Student: The target is the DNA-directed RNA polymerase subunit beta from Nocardia, possibly just one domain of it.

Target sequence: MAMVDDTLGAITMPAELAARVRLHMQRQGIRLGPIISHPRSSRWTWLVRPDIPDDVATFARLFRAQIAVARPGGEIALPSPVRRHRGFRCWSQAPADGYRPSGMVVLTAVDACGGLSRRHRC

Starting nanobody: QVQLQESGGGLVQAGGSLRLSCAASAATFSDITMGWYRQAPGKERAAAAAASPNGFTAAADSVKGRFTISRDNAKNTVYLQMNSLKPEDTAVYYCAALSLTEDPSQYWGQGTQVTVSS

Backbone model:
Amino acid sequence: MAMVDDTLGAITMPAELAARVRLHMQRQGIRLGPIISHPRSSRWTWLVRPDIPDDVATFARLFRAQIAVARPGGEIALPSPVRRHRGFRCWSQAPADGYRPSGMVVLTAVDACGGLSRRHRC
Amino acid sequence: QVQLQESGGGLVQAGGSLRLSCAASAATFSDITMGWYRQAPGKERAAAAAASPNGFTAAADSVKGRFTISRDNAKNTVYLQMNSLKPEDTAVYYCAALSLTEDPSQYWGQGTQVTVSS
């Protein structure tokens, strides 16, 4: 488990959207950082630097897209290096060097993929 | 795990009101975003309203001013007050919960039918 704080945040979204966001970020030359797959719920979680505004407008946009941002004081379950079972959380993108993208950069990519309000090319 | 049970749906004439309730079986209800989605015949499920744990609320443009969401954390319940109902509000209304901490997932109730007759 890892704690959400002023240095570690998380954004969770449906896996289909997440796959499009991943491709978009790669096409833009943006480093992905660590991504966790949750096969049972068909969701992916990006580990990010926590800079997403905590306000009503952001909340409304995230809710419409089925996106959640972990709140300070929360916990994030990380993939276990010792236990690997089908259906268990695993790294879709493994951590390498401590890098984590800005949470706002990830959300901007989501918006470019039409995940926040309207369908668009991505 | 979160279990959700909707109630309060039914048949109502246009211009009328209904109040939907959703009871959640979760020890950490106060940390969970709750909301309502609806699915009209032949359409995809769409967000109608949501309430964050810290009191933010949101509603779709099509229902702003007519639908009000509220939550009672002491009772683990979220409510959707629907006023000035129109035939186009006819849909199955689903309660939804978004939990992040253990296994990020979105939970759904079984849905409650709302039918608005002209």

Tutor: All the structures and binding outcomes we discuss come from computation, not from measurement.

Student: Numbering sequentially along each chain, the first variant combines P104G and Q106L in CDR3. Pro104 contacts target Thr12, His38 and Ser41, and Gln106 meets target Gln66. How does it compare with the start?

Tutor: Far ahead in predicted binding, so it becomes the reference. Gly104 makes little contact, while Leu106 lies against target Arg43 and Gln66. Binder Tyr37 and Trp108 also reach Gln66. Tighter packing there may help, but neither change can take sole credit.

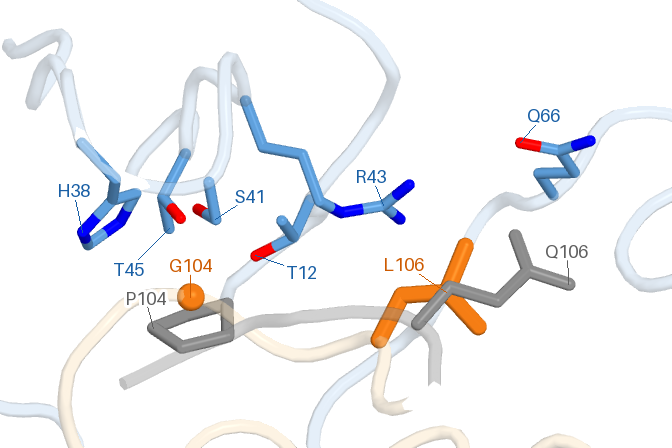
P104G and Q106L near target Thr12, His38, Ser41, Arg43 and Gln66, with old side chains gray, new ones orange and target residues blue. The close-ups each come from a single predicted structure, whose polar contacts are dashed; the text goes by what most predictions agree on, which may be fewer bonds.

Student: Gly35 in CDR1 only grazes target Phe63. Is G35S a help or a liability?

Tutor: A large predicted liability, with no reliable binding pose. Even a small side chain may crowd Phe63.

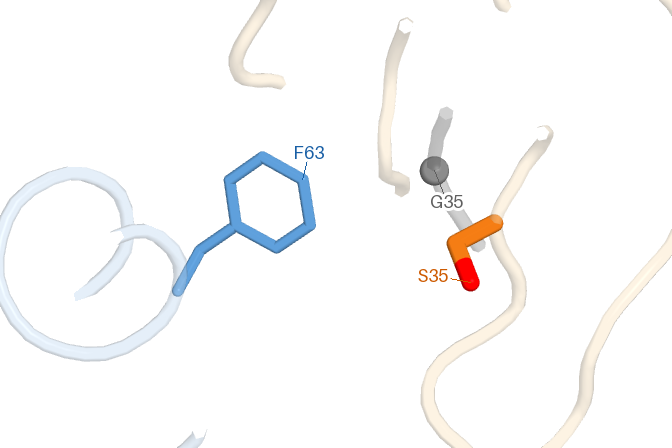
G35S beside target Phe63.

Student: Suppose G35L comes with A51Y, where CDR2's Ala51 just brushes target Phe59. Stronger or weaker?

Tutor: Much weaker, by prediction, and the placement is uncertain. Both add bulk, so the blame can't be divided.

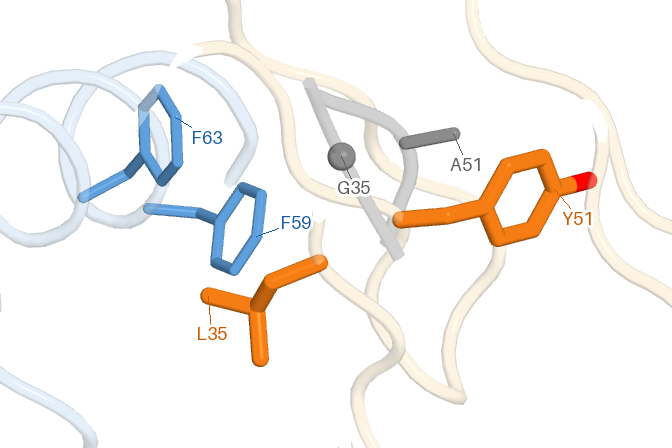
G35L and A51Y with target Phe59 and Phe63.

Student: Leu106 rests on target Arg43 and Gln66. How does L106T stack up against the reference?

Tutor: It is computed to fall far behind. Thr106 hardly reaches Arg43, and both it and binder Trp108 lose Gln66. Leucine's longer, nonpolar side chain probably suits the carbon stems of those target residues.

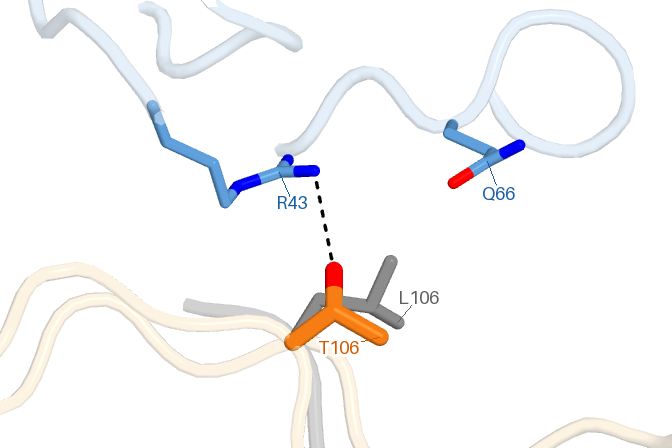
L106T with target Arg43 and Gln66.

Student: Ala51 and Thr57 both skim target Phe59, and Thr57 also target Val56. Do A51V and T57P together improve binding or harm it?

Tutor: The prediction is severe harm, with no dependable pose. Either could distort CDR2, valine through bulk or proline by constraining the backbone.

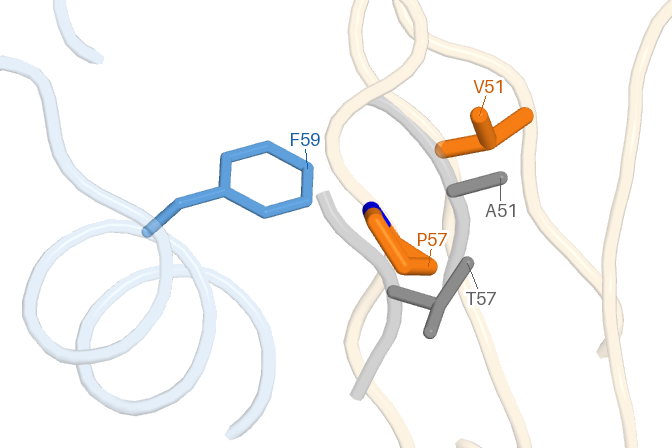
A51V and T57P near target Phe59.

Student: Gly104 sits lightly against target His38 and Ser41. Would G104V bind more or less strongly?

Tutor: Less strongly, in the model. Val104 recovers proline's contacts with target Thr12, His38 and Ser41, but binder Trp108 loses target Gln66. Branching so near the backbone may fit this loop poorly.

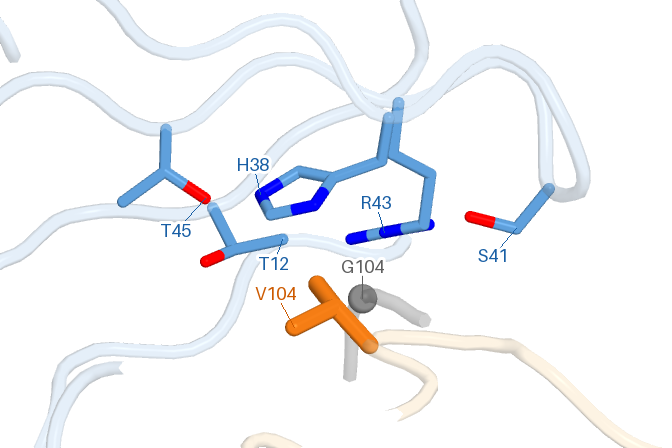
G104V near target Thr12, His38 and Ser41.

Student: Phe56 in CDR2 covers target Asp54, Asp55, Val56 and Phe59. Where does F56R stand?

Tutor: Roughly level in predicted binding, so it isn't kept. Arg56 retains those neighbours and forms a salt bridge with Asp54, while binder Asp103 loses a backbone hydrogen bond to target Ser41. The cost of stripping water from the charges may cancel the gain.

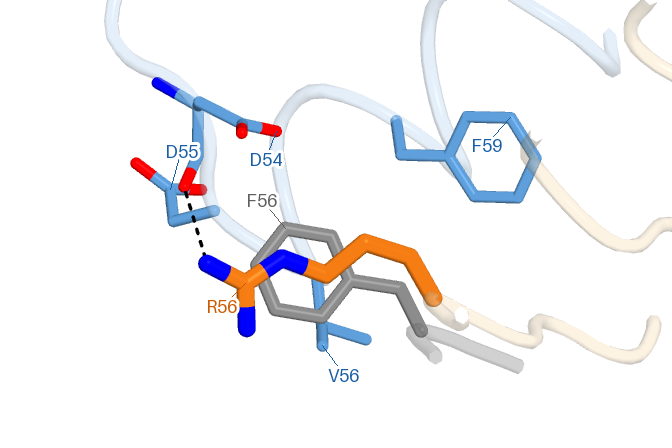
F56R with target Asp54, Asp55, Val56 and Phe59.

Student: Back at Gly35, on the edge of target Phe63, is G35P an asset or a liability?

Tutor: A major liability, computationally, with no trustworthy pose. Proline adds bulk and removes a backbone hydrogen-bond donor, which could disrupt the strand.

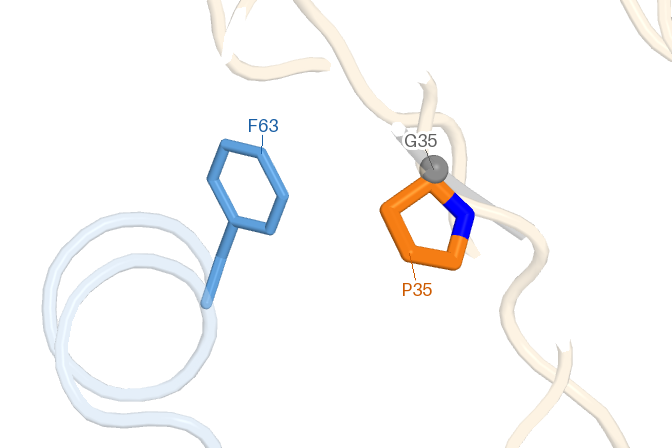
G35P beside target Phe63.

Student: Leu100 in CDR3 lies on target Thr12, Ala68, Val69 and Ala70. Is L100I stronger or weaker?

Tutor: Neither; predicted binding is comparable, and leucine stays. Ile100 trades Ala68 for target Ala10, suggesting that this largely nonpolar patch accepts either shape.

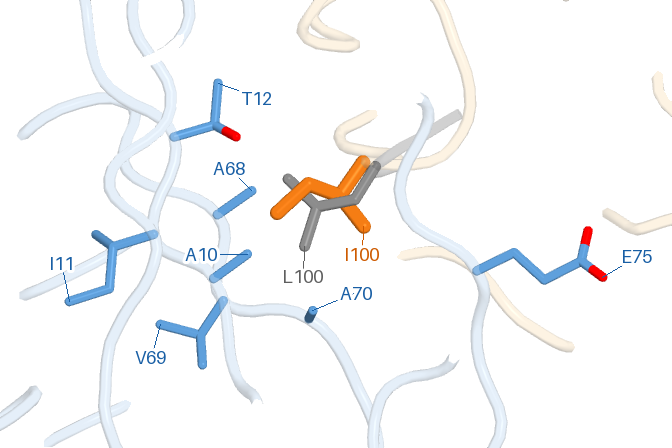
L100I among target Ala10, Thr12, Ala68, Val69 and Ala70.

Student: Return to Phe56, over target Asp54, Asp55, Val56 and Phe59. How does F56L compare?

Tutor: It comes out ahead in the prediction and becomes the reference. Leu56 touches the same four residues. Binder Asp31 gains a salt bridge with target Arg71, and binder Pro53 meets that arginine too, though Leu106 loses target Gln66. The smaller side chain may let the nanobody settle differently.

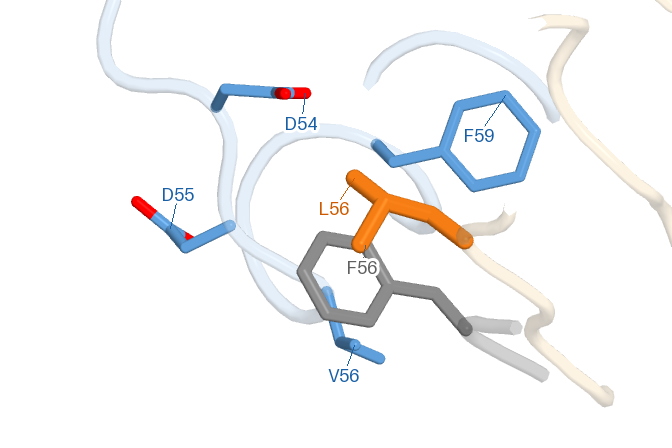
F56L with target Asp54, Asp55, Val56 and Phe59.

Student: Does G35D, replacing the glycine that grazes target Phe63, help or hurt?

Tutor: It is expected to hurt. Asp35 finds no lasting partner, binder Tyr37 loses its hydrogen bond to the Phe63 backbone, and the salt bridge to target Arg71 goes. A charge seems ill suited beside this aromatic ring.

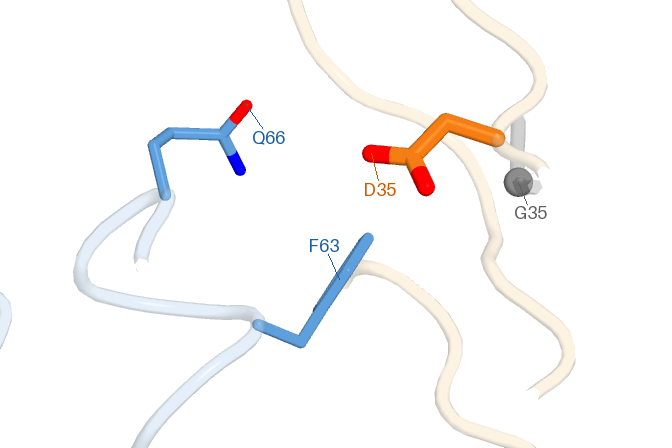
G35D near target Phe63 and Gln66.

Student: Ala50 in CDR2 nestles against target Phe59 and Phe63. Would A50I make a stronger or weaker binder?

Tutor: A far weaker one, as modelled. Ile50 adds target Ala60, but binder Ala58 loses both Phe59 and Ala60. The extra bulk probably props the surfaces apart.

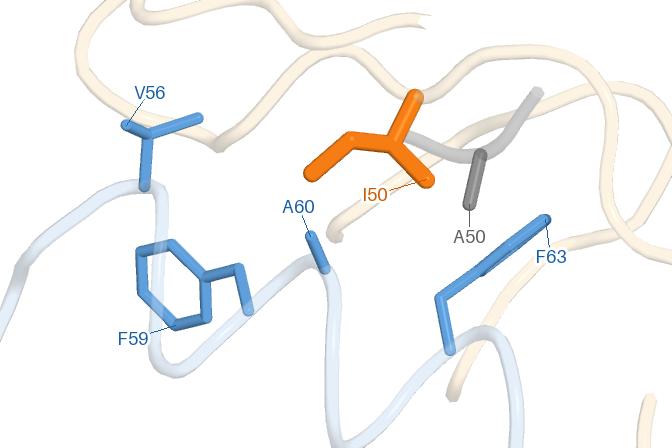
A50I with target Phe59, Ala60 and Phe63.

Student: Asp31 in CDR1 makes that salt bridge with target Arg71. How does D31S measure up?

Tutor: About level in the prediction, and it isn't adopted. Ser31 has no persistent contact, so the bridge appears dispensable and is unlikely to explain the F56L gain alone.

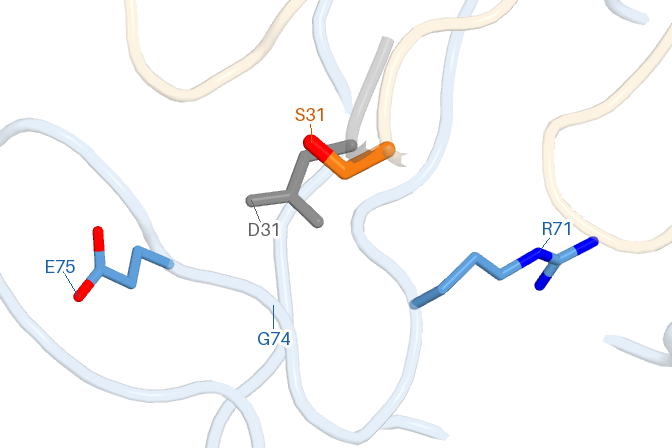
D31S near target Arg71.

Student: In the current reference, Gly104 hydrogen-bonds through its backbone to target Ser41. Is G104L a benefit or a liability?

Tutor: A predicted benefit, giving a new reference. Leu104 keeps that bond and leans on target Arg40 and Ser41, while Leu106 regains target Gln66. Leucine branches farther out than valine, which may let it reach Arg40 without straining the loop.

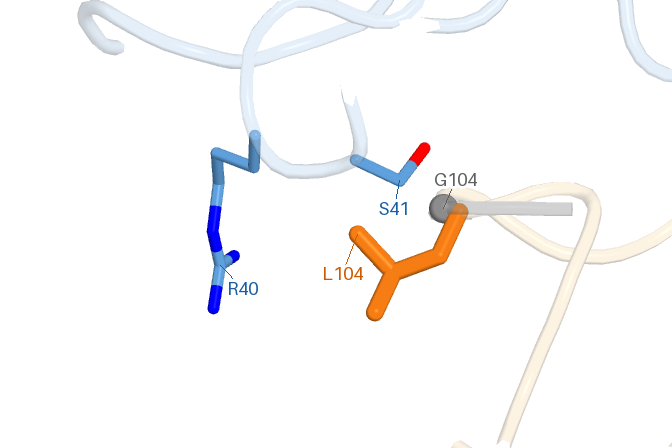
G104L with target Arg40 and Ser41.

Student: Ser52 in CDR2 touches target Phe59. Stronger or weaker with S52W?

Tutor: Much weaker, the model says. Trp52 spreads across target Phe59, Ala60 and Phe63, while binder Ala58 loses Phe59. As at position 50, a large residue seems to displace a close fit.

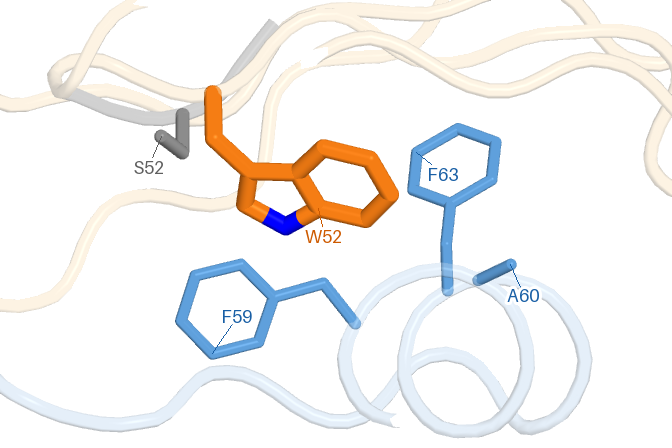
S52W with target Phe59, Ala60 and Phe63.

Student: Thr33 in CDR1 contacts target Phe59 and Phe63. Where does T33N land?

Tutor: Roughly even in computed binding, so threonine stays. Asn33 keeps only Phe59, and the pose shifts. A new backbone hydrogen bond between binder Leu100 and target Arg71 may help compensate.

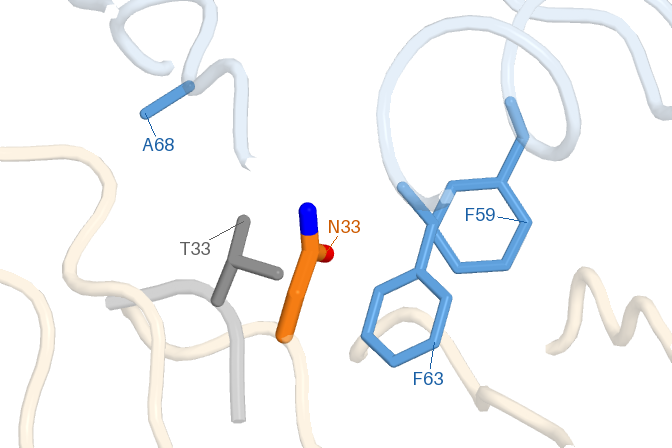
T33N near target Phe59 and Phe63.

Student: Gly35 has just its faint contact with target Phe63. Does G35Y improve binding or impair it?

Tutor: It is predicted to impair it badly. Tyr35 does meet Phe63, but binder Thr33 loses that ring and Tyr37 loses its hydrogen bond to the Phe63 backbone. Glycine's value is probably the space it leaves.

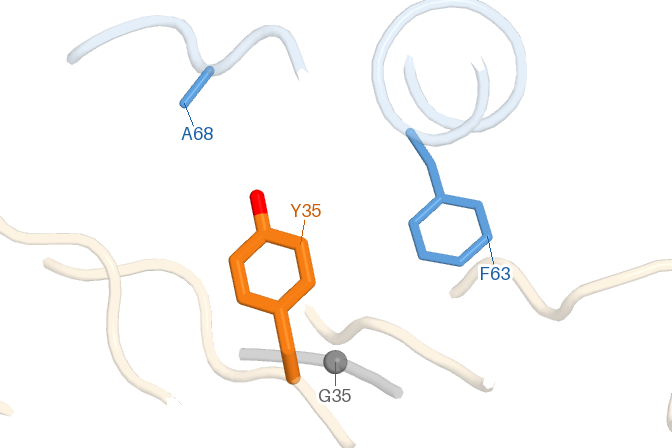
G35Y near target Phe63 and Ala68.

Student: Leu100 now contacts target Ala10, Thr12 and Ala70, and shares a backbone hydrogen bond with target Ala77. Would L100T be stronger or weaker?

Tutor: Far weaker, by prediction. Thr100 retains Ala70 and the hydrogen bond but loses Ala10 and Thr12. Since isoleucine is tolerated, size and nonpolar surface likely matter more here than branching.

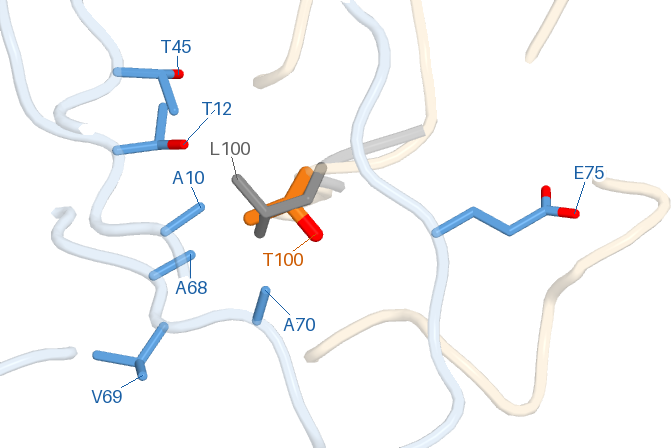
L100T near target Ala10, Thr12 and Ala70.

Student: Ala58 in CDR2 sits against target Phe59 and Ala60. How does A58D fare against the reference?

Tutor: Behind it, in the model. Asp58 exchanges Phe59 for target Val56, and these nonpolar neighbours probably offer its charge little.

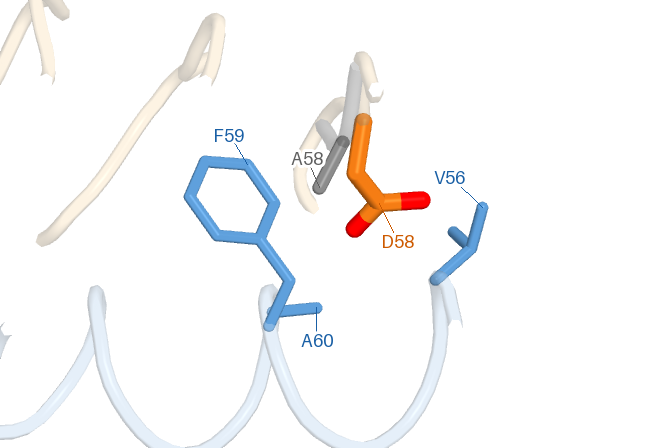
A58D with target Val56, Phe59 and Ala60.

Student: Which design is best overall?

Tutor: The one carrying F56L, P104L and Q106L. It is predicted to bind far better than the start, with a confidently modelled interface.

Final sequence: QVQLQESGGGLVQAGGSLRLSCAASAATFSDITMGWYRQAPGKERAAAAAASPNGLTAAADSVKGRFTISRDNAKNTVYLQMNSLKPEDTAVYYCAALSLTEDLSLYWGQGTQVTVSS

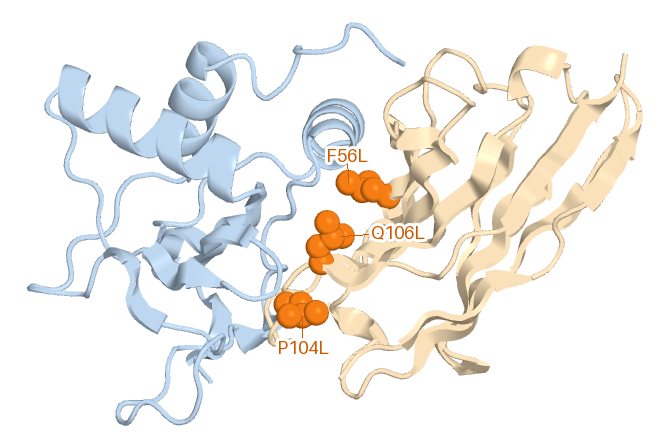
The final complex, with the target pale blue, the binder pale orange and side chains that differ from the start as orange spheres.

Student: So what does this target want from a binder?

Tutor: The predictions favor room for the target's helical Phe59 and Phe63. On the binder, that means Gly35 and small residues at 50, 52 and 58, with Tyr37 hydrogen-bonding to the Phe63 backbone. Around this core they favor leucines: at 56 against target Asp54, Asp55, Val56 and Phe59, at 104 against target Arg40 and Ser41, and at 106 against target Arg43 and Gln66. Position 100 takes leucine or isoleucine, over target Ala10, Thr12 and Ala70.

Binder positions 31 and 33 look more forgiving, and salt bridges from 31 or 56 bring no clear predicted advantage. The models argue against replacing Gly35, adding bulk at 50 or 52, and placing aspartate at 58, threonine at 100 or 106, or valine at 104.